The target is the mitochondrial NADH-ubiquinone oxidoreductase 24 kDa subunit homolog C11E3.12 of Schizosaccharomyces pombe. Its binding site combines the N-terminal tail with nearby helices and loops, and the binder is a 122-residue nanobody.

Target sequence: MKPIRFFKPENLQLAKAILARYPLRFQSAALVPLLDLAQRQHGTWIPPTAMYEIASLAGVSIDYVHSLILAYPNDFFWRPKKPRVRICNSWMCQQAAEEQGNSNWDSQCRSVATKYGFDVENTGCLGNCFQGPAMWINDKIYGVNTKEKLVDIMEALTQKKN

Starting nanobody: EVQLVESGGGLVQPGGSLRLSCAASGFTFSDYAMGWFRQAPGQEREFVALITFSGGSTDYEDSAKGRFTISRDNAKNTVYLQMNSLKPEDTGVYFCAASYGNWYDSRGYNYWGQGTQVTVSS

All structures and outcomes here are computed, and none has been measured. Residues are numbered sequentially along each chain, without an antibody numbering scheme.

The target offers nonpolar surface at Pro3, Leu12, Leu24 and Leu57, interspersed with the charges of Arg5, Lys16, Arg25 and Glu53. The nanobody meets it with all three binding loops, CDR1 to CDR3, and a little framework. Each variant is compared with the working design, the best one so far.

The first variant, T52V in CDR2, has a negative predicted effect. The binder's Thr52 rests against target Leu24, but with valine there the complex cannot be modelled with confidence. Valine is nearly the same shape, with a methyl in place of the hydroxyl, so the hydroxyl may help organize the loop. The contacts do not settle this, and Thr52 stays.

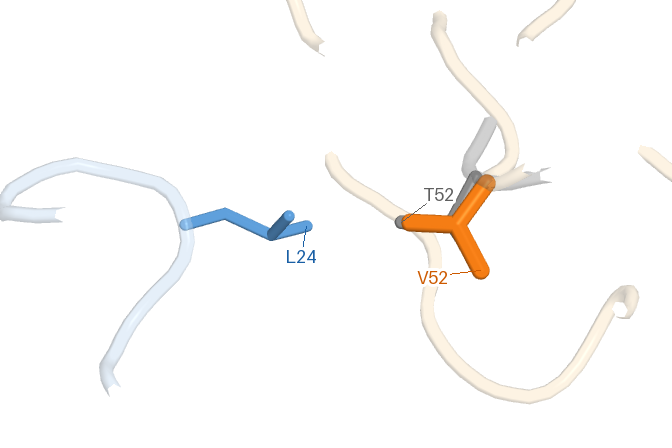
T52V beside target Leu24, with the old side chain in gray, the new one in orange and target residues in blue. Dashes in these pictures mark polar contacts in a single prediction; the discussion ignores those that don't recur across predictions.

For F53W, at the adjacent position, the predicted effect is positive. Both Phe53 and Trp53 lie against target Lys16. Lysine carries its charge on a long hydrocarbon stem, and the broader indole ring plausibly covers that side chain better. F53W enters the working design.

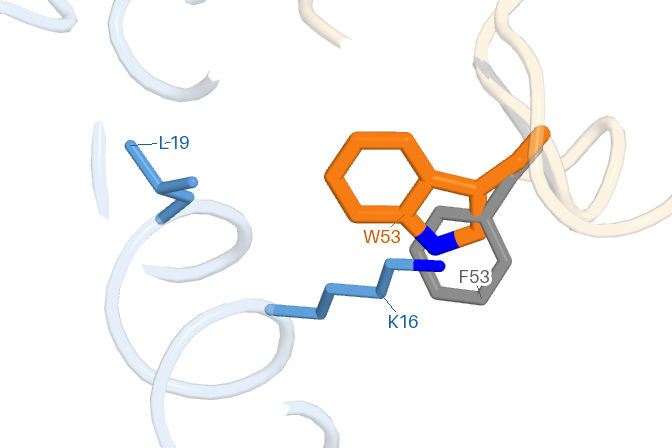
F53W with target Lys16 and Leu19.

Y100M, in CDR3, leaves the prediction about level. The binder's Tyr100 sits among target Pro3, Arg5, Glu53 and Leu57, hydrogen bonding to Arg5 and Glu53, whereas Met100 keeps only the contact with Pro3. Elsewhere, binder Asn110 gains contact with Pro3, while Thr52 and Tyr104 lose target Leu24 and Trp103 loses target Val60. The contacts do not explain why so much can go at so little cost. With no gain, the change is set aside.

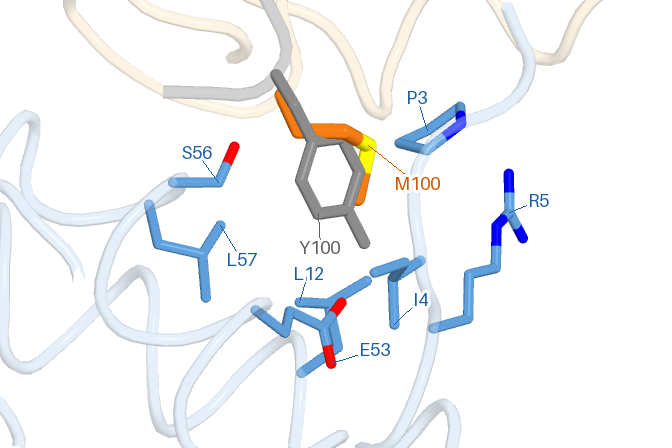
Y100M among target Pro3, Arg5, Leu12, Glu53 and Leu57.

S57W, in CDR2, has a strongly negative predicted effect. The binder's small Ser57 fits against target Leu24, and the tryptophan variant has no reliable placement on the target. A likely reading is that this spot has too little room for a large ring. The working design keeps its serine.

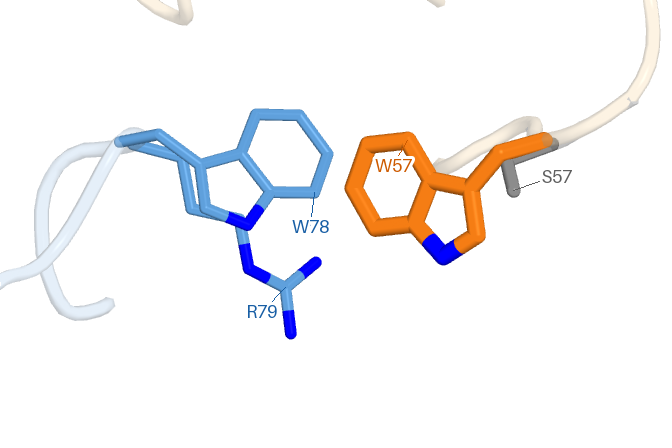
S57W with target Trp78 and Arg79, the previous binder overlaid on the new pose.

With D31W, in CDR1, the predicted effect is negative. The binder's Asp31 forms a salt bridge with target Lys16. Trp31 reaches target Leu12 and hydrogen bonds to Lys16 through its backbone, but it has no charge to pair with the lysine. Binder Trp103 also parts from target Val60, and Asn110 loses its backbone-to-backbone bond with target Met1. The new nonpolar contact apparently fails to repay these losses, so Asp31 remains.

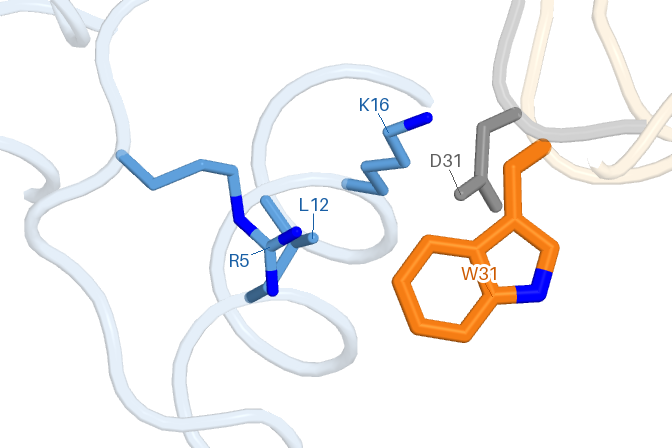
D31W with target Arg5, Leu12 and Lys16.

Y100W, in CDR3, has a strongly positive predicted effect. Like the tyrosine, Trp100 contacts target Pro3, Arg5 and Leu57 and hydrogen bonds to Glu53. It gives up the hydrogen bond to Arg5 and the packing against Glu53, but adds contact with Leu12. The indole probably fills this largely nonpolar patch more completely while still offering a donor to the glutamate. Since methionine and tyrosine fare alike, the benefit seems to come from tryptophan's particular size and shape more than from having an aromatic ring. The working design becomes F53W/Y100W.

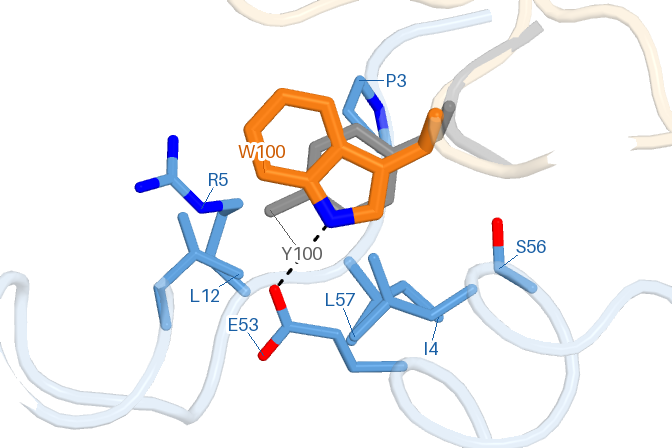
Y100W among target Pro3, Arg5, Leu12, Glu53 and Leu57.

When D31W is made on this new background, its predicted effect is strongly negative. Here the binder's Asp31 holds target Lys16 by both a salt bridge and a backbone hydrogen bond. Trp31 preserves the backbone bond and leans on target Leu12 and Lys16. The loss common to both backgrounds is the salt bridge, which suggests that charge pairing is worth more here than added bulk. Asp31 is again retained.

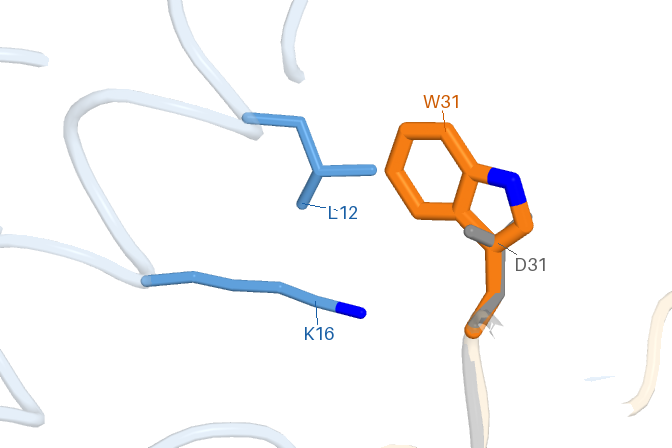
D31W with target Leu12 and Lys16.

For N102V, in CDR3, the predicted effect is roughly neutral. The binder's Asn102 touches target Leu24 and hydrogen bonds to Gln27, and valine keeps only the Leu24 contact. Binder Trp100 picks up target Ser56, while Thr52 leaves Leu24. Target Arg25 loses its bond to the backbone of binder Tyr60, but is also relieved of the nearby like charge of binder Lys65. These shifts may simply cancel, and the change is not carried forward.

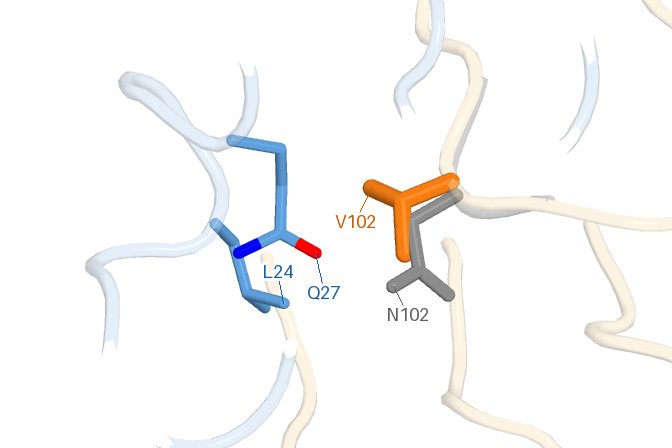
N102V with target Leu24 and Gln27.

G101T, in the same loop, gives a large negative predicted effect. The binder's Gly101 only grazes target Ser56 and Leu57, yet replacing it leaves the binding geometry uncertain. Glycine fits tight spaces and adopts backbone angles that a branched residue resists, and either property could matter here. A residue with little contact is therefore not always free to change. Gly101 stays.

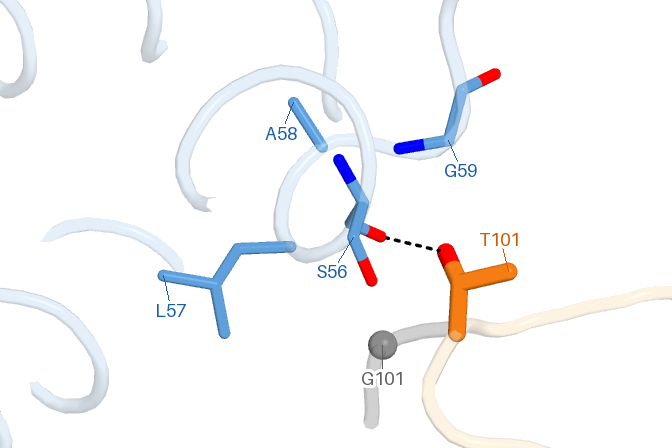
G101T with target Ser56, Leu57, Ala58 and Gly59.

The predicted effect of Y32N, in CDR1, is strongly negative. The binder's Tyr32 lies against target Pro3, a commonly favorable pairing of an aromatic face with a proline ring. The asparagine variant yields no dependable model of the complex, perhaps because a short polar amide cannot replace that face. The tyrosine is kept.

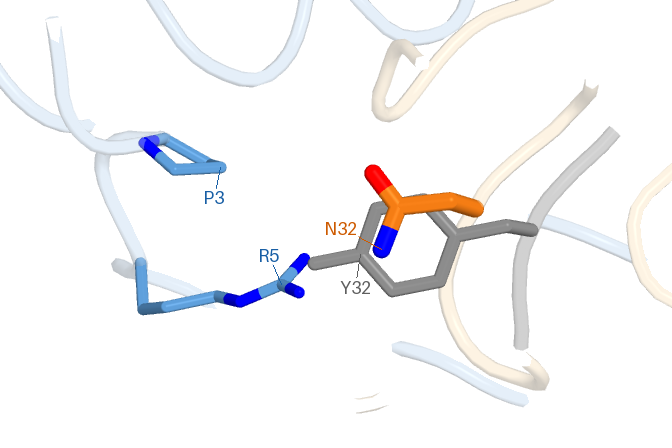
Y32N with target Pro3 and Arg5.

N102I, in CDR3, has a positive predicted effect. Ile102 retains the asparagine's contact with target Leu24, exchanges the hydrogen bond to Gln27 for packing against it, and adds a backbone-to-backbone bond with target Leu57. Binder Thr52 loses Leu24, and binder Lys65 no longer sits close to target Arg25. Those two shifts also accompany the neutral valine change, so they are unlikely to explain the gain alone. More plausibly, isoleucine's extra carbon lets it span Leu24 and Gln27 and helps seat the loop. The working design is now F53W/Y100W/N102I.

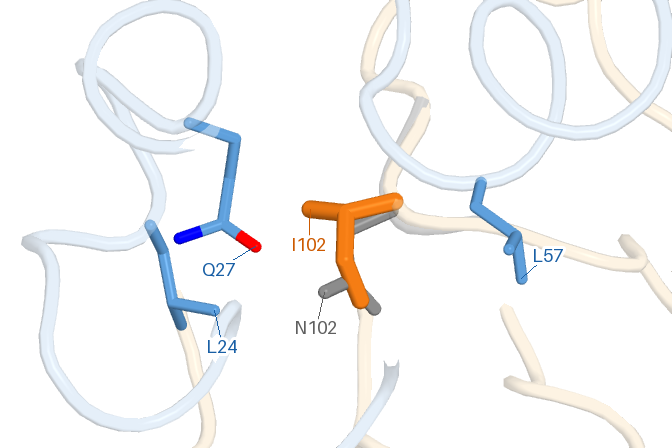
N102I with target Leu24, Gln27 and Leu57.

With Y104D, further along CDR3, the predicted effect is strongly negative. The binder's Tyr104 covers target Leu24 and Arg25, whereas the aspartate variant cannot be positioned with any certainty. An acid might seem a good partner for arginine, but aspartate is short and probably cannot replace the ring's packing. The change is dropped.

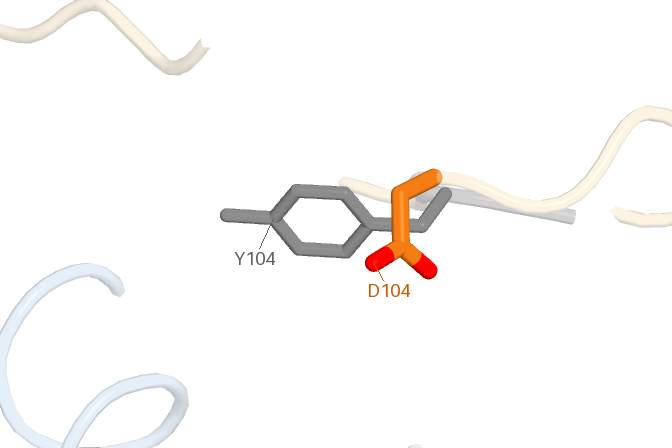
Y104D, with the previous binder overlaid on the new pose.

Y104E, which places a longer acid at the same position, also has a large negative predicted effect. Glu104 does form a salt bridge with target Arg25, but the tyrosine's packing on Leu24 and Arg25 is gone. Binder Asp59 gains packing against Arg25, and binder Lys65 brings its positive charge close again. Taken together, the two acids suggest that this position needs a broad surface more than a charge, especially as Asp59 already supplies an acidic partner. Tyr104 remains.

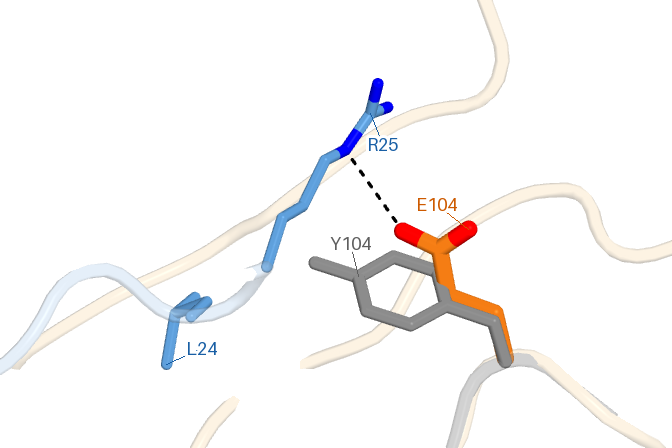
Y104E with target Leu24 and Arg25.

N110I, near the end of CDR3, makes little predicted difference. The binder's Asn110 hydrogen bonds to the backbone of target Met1 through both its own backbone and its side chain. Ile110 merely brushes Met1 and Pro3, but binder Tyr111 takes up a bond to the Met1 backbone and Trp100 gains contact with target Ser56. These new contacts may compensate, and the working design is left as it is.

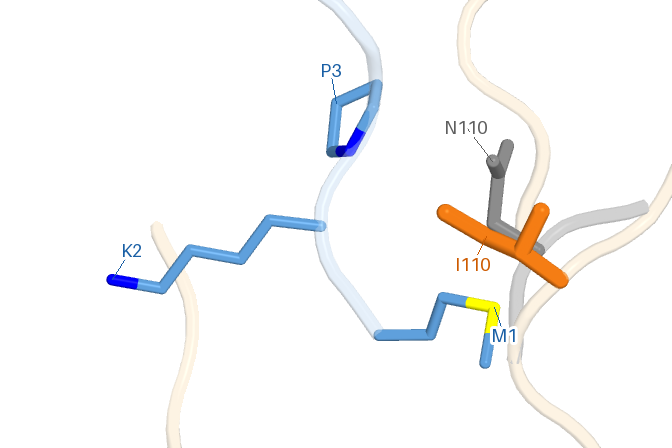
N110I with target Met1, Lys2 and Pro3.

The best design overall is F53W/Y100W/N102I. Relative to the starting nanobody, its predicted effect is strongly positive, and its interface is modelled with confidence.

Final nanobody: EVQLVESGGGLVQPGGSLRLSCAASGFTFSDYAMGWFRQAPGQEREFVALITWSGGSTDYEDSAKGRFTISRDNAKNTVYLQMNSLKPEDTGVYFCAASWGIWYDSRGYNYWGQGTQVTVSS

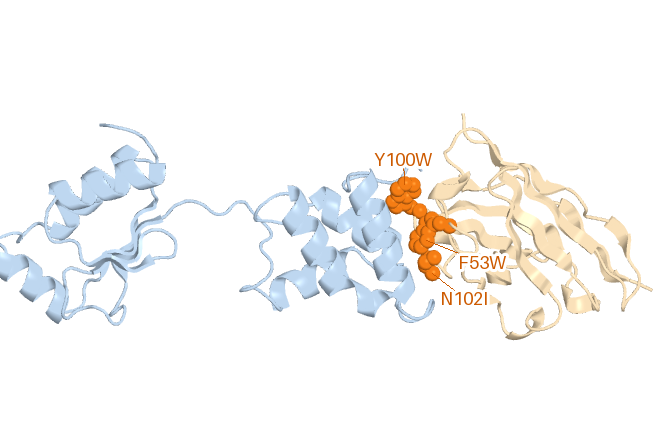
The whole final complex, with the target in pale blue, the binder in pale orange and the side chains that differ from the start as orange spheres.

Against this target, the predictions favor large side chains at selected binder positions: Trp100 on the patch formed by target Pro3, Arg5, Leu12 and Leu57, with a hydrogen bond to Glu53; Trp53 along target Lys16; and Ile102 across target Leu24 and Gln27. They also favor keeping the rings of Tyr32 on target Pro3 and Tyr104 on target Leu24 and Arg25, along with the acidic Asp31 near Lys16. Binder Trp103, against target Ser56, Gly59 and Val60, and binder Asp59, paired with Arg25, support the modelled interface too, though no variant tests them.

The predictions argue against tryptophan at binder positions 31 and 57, threonine in place of Gly101, valine in place of Thr52, asparagine in place of Tyr32 and an acid at 104. Methionine at 100, valine at 102 and isoleucine at 110 are tolerated without benefit. The favored binder enlarges its nonpolar contacts where there appears to be room, while keeping Ser57 and Gly101 small.